Student: The target is the bacterial protein Nucleoside diphosphate-linked moiety X motif 17: MDYPLQKQIKTSVVACIVDEQQRILLTRRNIPPFFGQWVMPGGKIDHGEPIHTALKREVQEEVGLEVTVESLIDVYEHVTVGERRDHYIILYYRATPQSFELSINPDELSEAVWFAPEQLPKIDVPPGCRHILAQLHPQLAWSHLEPPGDLANCEIPGVCPVEKG

The starting minibinder is: VPSADEEEDEDYEAYYAAIFQWNPPTRGTIRSQIRLARRLLRRRGLKRQTRRVARVYLRRLRRVLAQ

The two are predicted to dock like this:
Amino acid sequence: MDYPLQKQIKTSVVACIVDEQQRILLTRRNIPPFFGQWVMPGGKIDHGEPIHTALKREVQEEVGLEVTVESLIDVYEHVTVGERRDHYIILYYRATPQSFELSINPDELSEAVWFAPEQLPKIDVPPGCRHILAQLHPQLAWSHLEPPGDLANCEIPGVCPVEKG
Amino acid sequence: VPSADEEEDEDYEAYYAAIFQWNPPTRGTIRSQIRLARRLLRRRGLKRQTRRVARVYLRRLRRVLAQ
Repeated sequence: MDYPLQKQIKTSVVACIVDEQQRILLTRRNIPPFFGQWVMPGGKIDHGEPIHTALKREVQEEVGLEVTVESLIDVYEHVTVGERRDHYIILYYRATPQSFELSINPDELSEAVWFAPEQLPKIDVPPGCRHILAQLHPQLAWSHLEPPGDLANCEIPGVCPVEKG
Repeated sequence: VPSADEEEDEDYEAYYAAIFQWNPPTRGTIRSQIRLARRLLRRRGLKRQTRRVARVYLRRLRRVLAQ
């Protein structure tokens, strides 16, 4: 591997899967990052793979469900400035389950659970996931949610990105 | 030119930096993640790639906590 690495925009899809009872499927991580926290299923989009295909594939691989892809909820974009220019795009989609039997890989996920909307404000989710859930249920009693990393209660050096020029 | 292994490690480091921007952890979360990553790395029979990913993650967490 001796030729220069071309810079790539790295893209992921994340499924907010909502059933007929308005429950949302969350998975509990069993590997880095965020061990033991609850997240929505998702993963990287493969080269040449349409977005909806990627979402269906990742959901089937992680939790064994078939889904219909519905609407885009939000897009998170992260661009660093300076010598190492990293560019990440995360697409959050609402999806509806078309099957209901859950099947997880315990090496990657410890649990997959349907949560009622009223439970969501109390579930231990990373701040970005919490932000997305609050958009779906703005009427619930969420604490003051701030967008991750921009007005950050990030007091840990090296975690918060530093903008250059 | 960096080796393929060094480039892959740098890519994981950059990914963790981006995801921590979107999901900034508290110091308590950082400490718990360090403990869990250390436990993972002590497992026998851990796949080589999983061990590598966990080492990069642990290194990032330690740098963050130390600053």

Tutor: All structures and binding effects here are computed, not measured.

Student: The first trial makes binder replacements A18K and I19M. What happens?

Tutor: In helix 1, Ala18 touches target His78 and Tyr88, and Ile19 touches target Pro33 and Phe34. Predicted affinity decreases. No reliable pose emerges, but lysine may be too large for alanine's site.

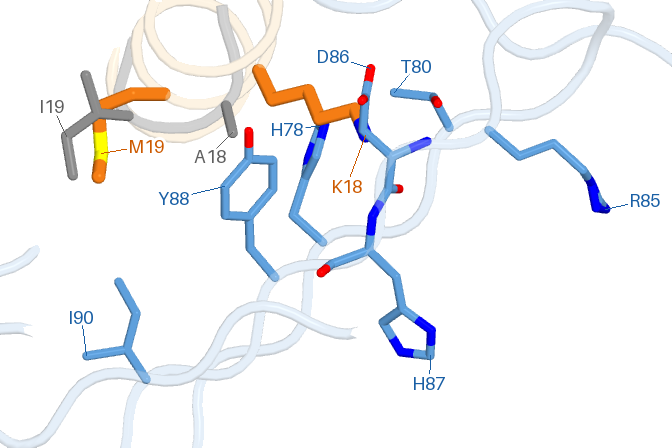
A18K and I19M near target His78 and Tyr88, with old side chains gray, new ones orange and target residues blue. Here and below, any dashes link polar atoms that lie close in one sampled model; the text counts only contacts that most of the models share.

Student: What about D11E with W22A?

Tutor: Asp11 forms salt bridges with target Lys10 and Arg84; Trp22 nestles among target Tyr76, Tyr92, Gly128, His131 and Pro148. The pair is predicted to be deleterious. The binder's placement becomes uncertain, plausibly because alanine cannot fill the indole's space.

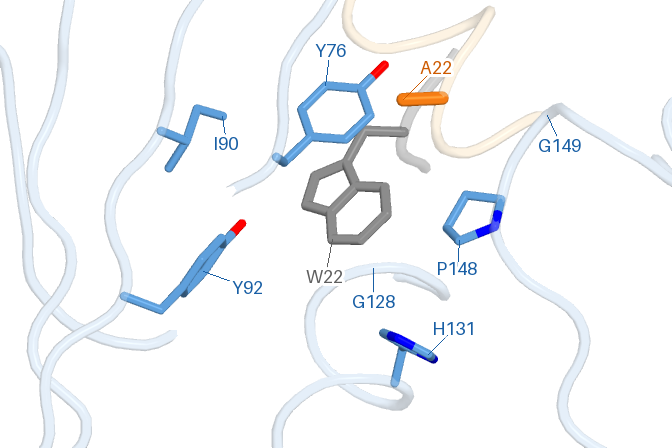
W22A near target Tyr76, Tyr92 and His131.

Student: And W22K with Q67V?

Tutor: Trp22 occupies that same site, while the binder's terminal Gln67 has no lasting contact. The calculation strongly disfavors this variant. Its pose is unresolved; putting a charge among aromatic rings is the likelier problem.

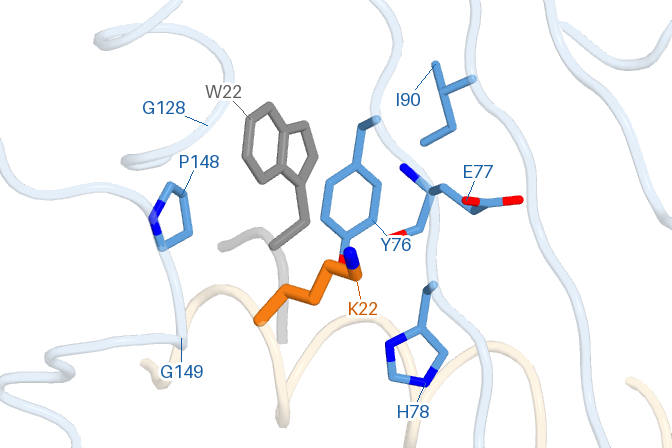
W22K near target Tyr76, His78 and Ile90.

Student: How do W22Q and L40T fare?

Tutor: Besides packing, Trp22 hydrogen-bonds to target Tyr92; Leu40, in helix 2, rests on target Pro32 and Phe35. Predicted affinity decreases sharply. No dependable pose results, perhaps because both replacements remove nonpolar surface.

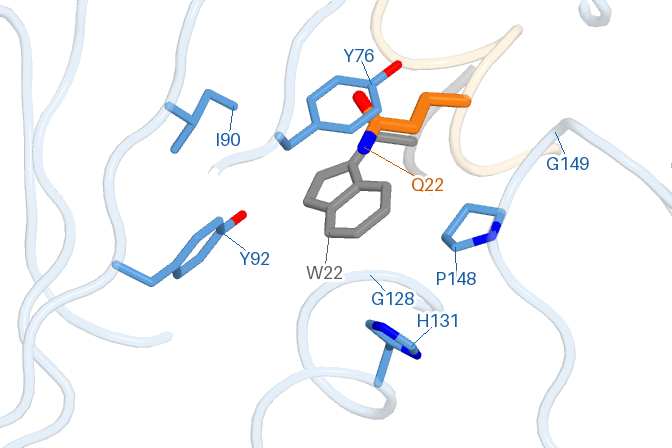
W22Q near target Tyr76, Tyr92 and Pro148.

Student: What follows from Q21H and Y57K?

Tutor: Gln21 contacts target His78 and Gly149. Tyr57, in helix 3, covers target Pro32 and Pro33 and hydrogen-bonds to Phe34's backbone. The variant is far inferior by the score. Its geometry is uncertain, though losing a ring against the prolines could be costly.

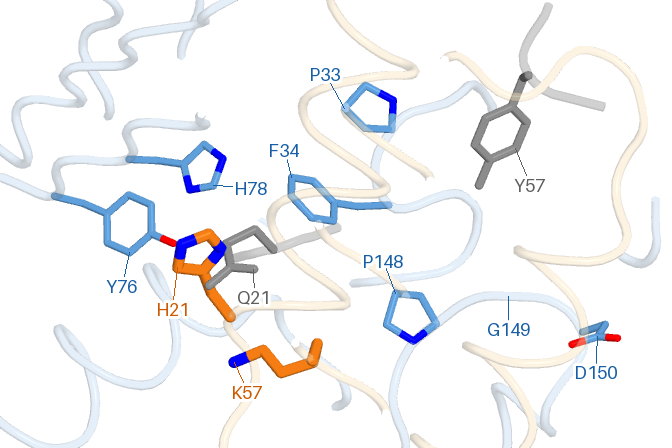
Q21H and Y57K with target His78, Pro33 and Phe34.

Student: What about Y15E with L40Y?

Tutor: Tyr15 lies against target Tyr88, and Leu40 against target Pro32 and Phe35. Predicted affinity increases, making this the incumbent. In a shifted pose, Tyr40 keeps leucine's partners, Glu15 pairs with target Lys44, and binder Arg43 with target Asp107, while the bridge to target Lys10 disappears. Either charge pairing or broader aromatic packing could help.

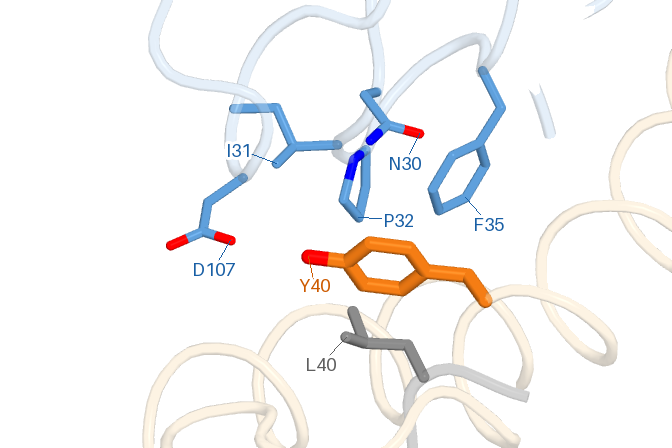
L40Y beside target Pro32 and Phe35.

Student: From there, what do P25S and R43W do?

Tutor: Both sit in binder loops, Pro25 touching target Phe34 and Arg43 pairing with target Asp107. Together they are predicted to weaken binding greatly. No pose is trustworthy, but tryptophan cannot keep the salt bridge, and serine may loosen its loop.

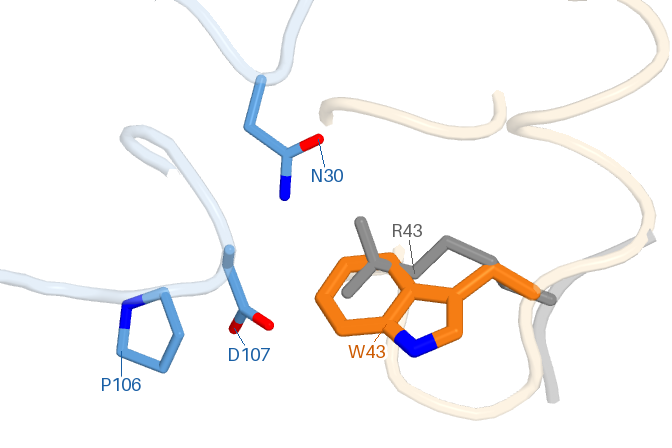
R43W near target Asn30 and Asp107.

Student: And Q21E with W22A?

Tutor: Gln21 now contacts target Thr80 and Val81's backbone; Trp22 meets target Tyr76 and His78. The calculation disfavors the pair. The binder shifts: Glu21 only grazes the target's 81–84 loop, Ala22 meets target Thr80, and bridges to target Lys44 and Arg84 vanish. Removing the large ring may unseat helix 1.

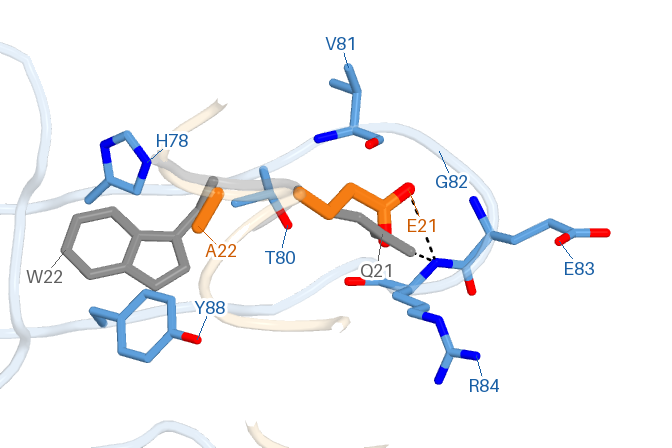
Q21E and W22A near target His78, Thr80 and Val81.

Student: How about E10N and F20D?

Tutor: Glu10 merely brushes target Arg84, whereas Phe20 leans on target Phe34. This trial is predicted to be strongly deleterious. The complex is poorly defined; a carboxylate probably suits that hydrophobic surface badly.

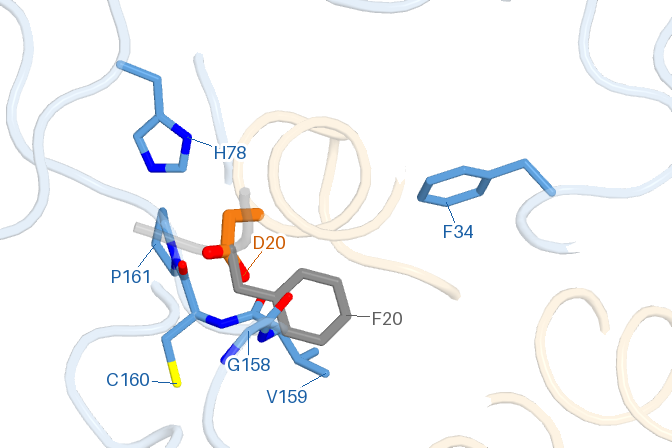
F20D near target Phe34 and Val159.

Student: What happens with D11E and R60L?

Tutor: Asp11 pairs with target Arg84; Arg60, in helix 3, has no consistent target partner. The variant is superior by the score and becomes the incumbent. Glu11 keeps the bridge, and Leu60 remains unengaged. The pose adjusts, adding hydrogen bonds from binder Gln21 and Asn23 to target His78 and Gln37, respectively. Glutamate's longer reach may permit this, but neither replacement is tested alone.

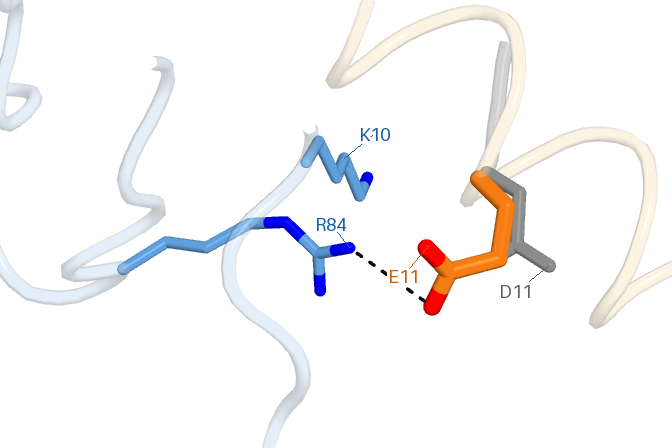
D11E with target Lys10 and Arg84.

Student: And W22A with Y40L?

Tutor: Trp22 now sits against target Tyr76 and Ile90, and Tyr40 against target Phe35. There is a large decrease in predicted affinity. The binder cannot be placed reliably, possibly because two separate patches each lose a ring.

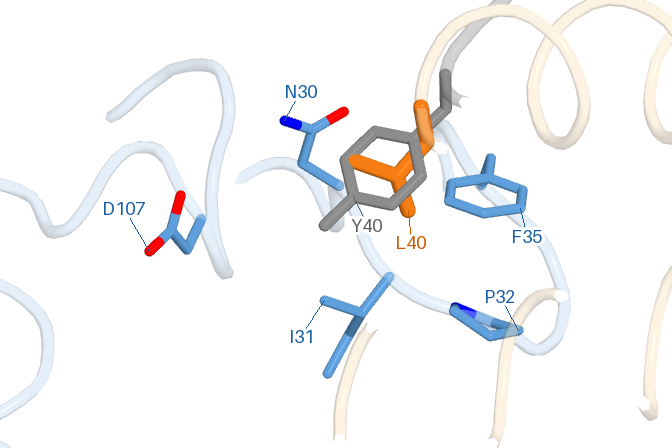
Y40L near target Pro32 and Phe35.

Student: What of Y16L and N23R?

Tutor: Tyr16 covers target Pro32 and Pro33. Binder loop residue Asn23 touches target Phe34, Pro126 and Pro127 and hydrogen-bonds to Gln37. The pair is predicted to weaken binding. Leu16 moves onto target Pro33 and Phe34, Arg23 scarcely reaches target Pro127, and Glu15 trades target Lys44 for Lys10, nearing the like-charged Asp86. Arginine may be too long for asparagine's niche.

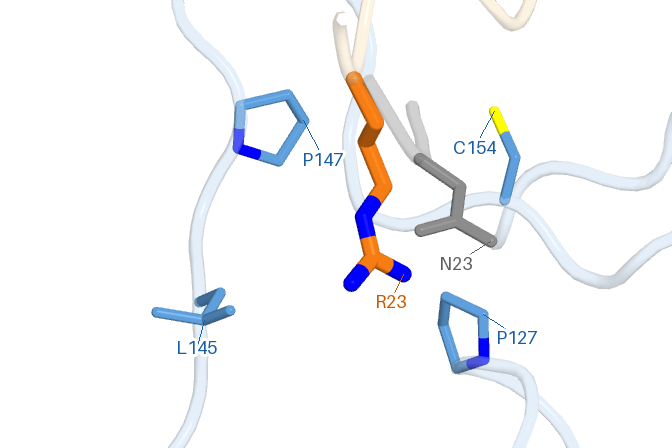
N23R near target Pro127 and Leu145.

Student: How do W22Q and A37M compare?

Tutor: Trp22 contacts target Tyr76 and Ile90; Ala37, in helix 2, skims target Phe35. The calculation heavily disfavors them. No clear pose emerges; glutamine probably cannot replace the indole's packing, and methionine may add crowding.

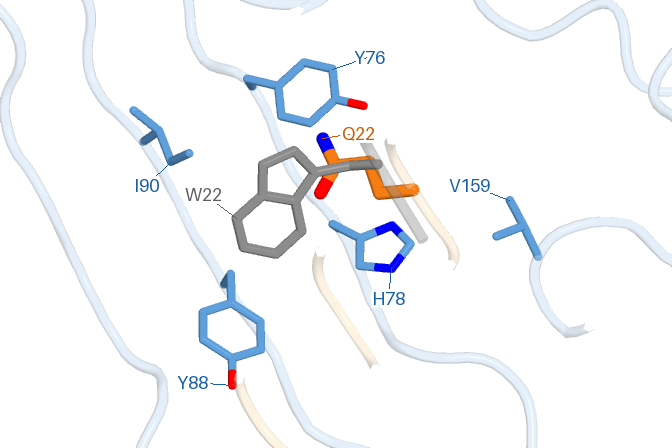
W22Q near target Tyr76, Tyr88 and Ile90.

Student: What about A18W with Y40T?

Tutor: Ala18 abuts target Tyr88, and Tyr40 target Phe35. By the score, the result is far inferior. Trp18 meets target Arg84 and Asp86 in a displaced pose, Thr40 loses steady contact, and bridges to target Lys44 and Arg84 break. Bulk at 18 may push helix 1 aside, while threonine seems too short at 40.

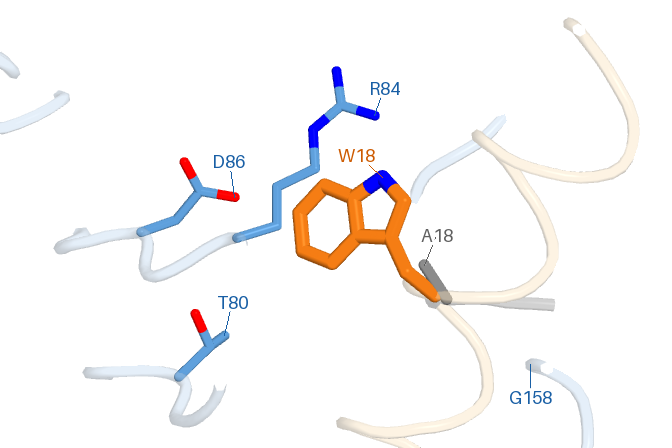
A18W near target Arg84 and Asp86.

Student: And Y16F with Q49R?

Tutor: Tyr16 rests on target Pro32 and Pro33; Gln49, in helix 3, makes no persistent contact. The pair is predicted to be beneficial, and both enter the incumbent. Phe16 keeps both prolines, suggesting the hydroxyl is dispensable, and Arg49 finds no steady partner. The contacts do not explain the gain.

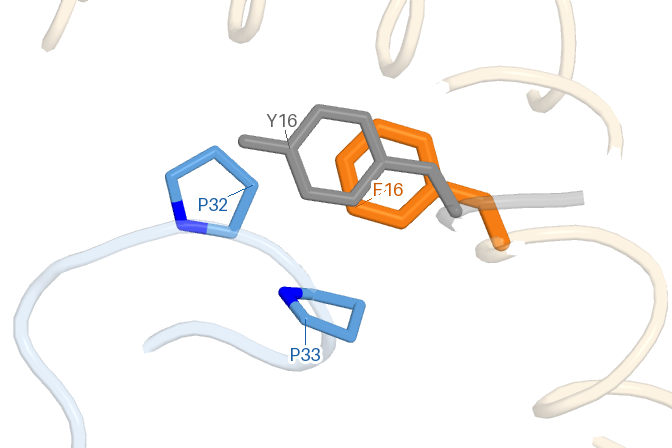
Y16F beside target Pro32 and Pro33.

Student: What do Q21N and V64M give?

Tutor: Gln21 hydrogen-bonds to target His78 and the backbones of Val81 and Gly158; Val64, in helix 3, touches target Ile156. Predicted affinity decreases. Met64 keeps that contact, while Asn21 bonds to target Tyr76 and His78 but loses both backbone partners. The shorter amide probably cannot span the site.

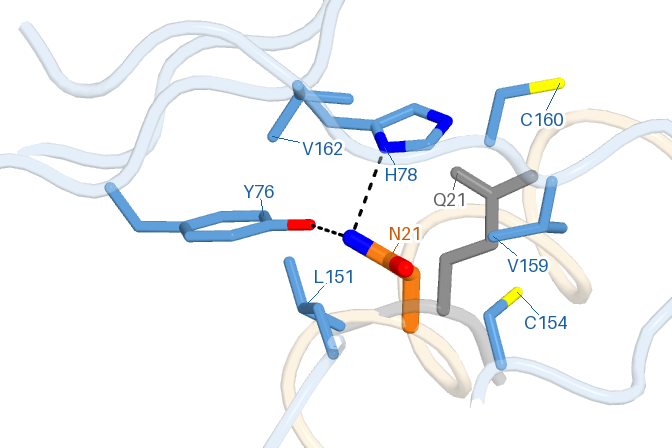
Q21N near target Tyr76, His78 and Val159.

Student: Which design is best overall?

Tutor: The incumbent, carrying D11E, Y15E, Y16F, L40Y, Q49R and R60L, is far superior to the start by the score: VPSADEEEDEEYEAEFAAIFQWNPPTRGTIRSQIRLARRYLRRRGLKRRTRRVARVYLRLLRRVLAQ

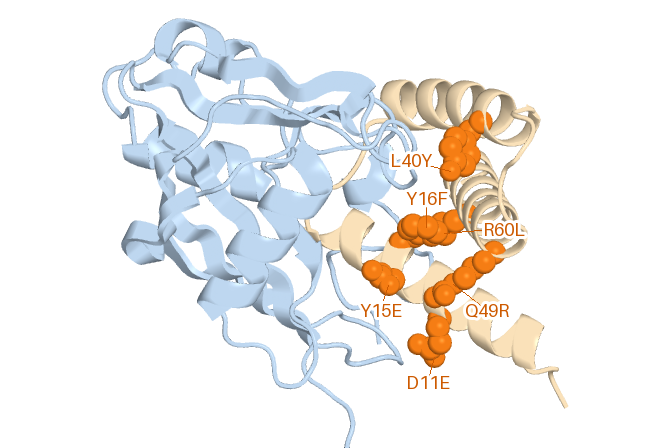
The final complex, with the target pale blue, the binder pale orange and side chains differing from the start as orange spheres.

Student: What does this target want from a binder?

Tutor: Replacements come in pairs, so individual roles are inferred. The predictions favor covering the target's Pro32–Phe35 loop with aromatic and nonpolar side chains: binder Phe16, Ile19, Phe20, Tyr40 and Tyr57. They also favor binder Trp22 against target Tyr76, His78, Tyr88 and Ile90; every variant lacking it is disfavored.

Around these, they favor a small binder Ala18, the hydrogen-bonding amides Gln21 and Asn23, and salt bridges from binder Glu11, Glu15 and Arg43 to target Arg84, Lys44 and Asp107, respectively. On the binder, they argue against bulk at 18 or 23, a shorter amide at 21, charge at 20, 22 or 57, and smaller side chains at 22 or 40.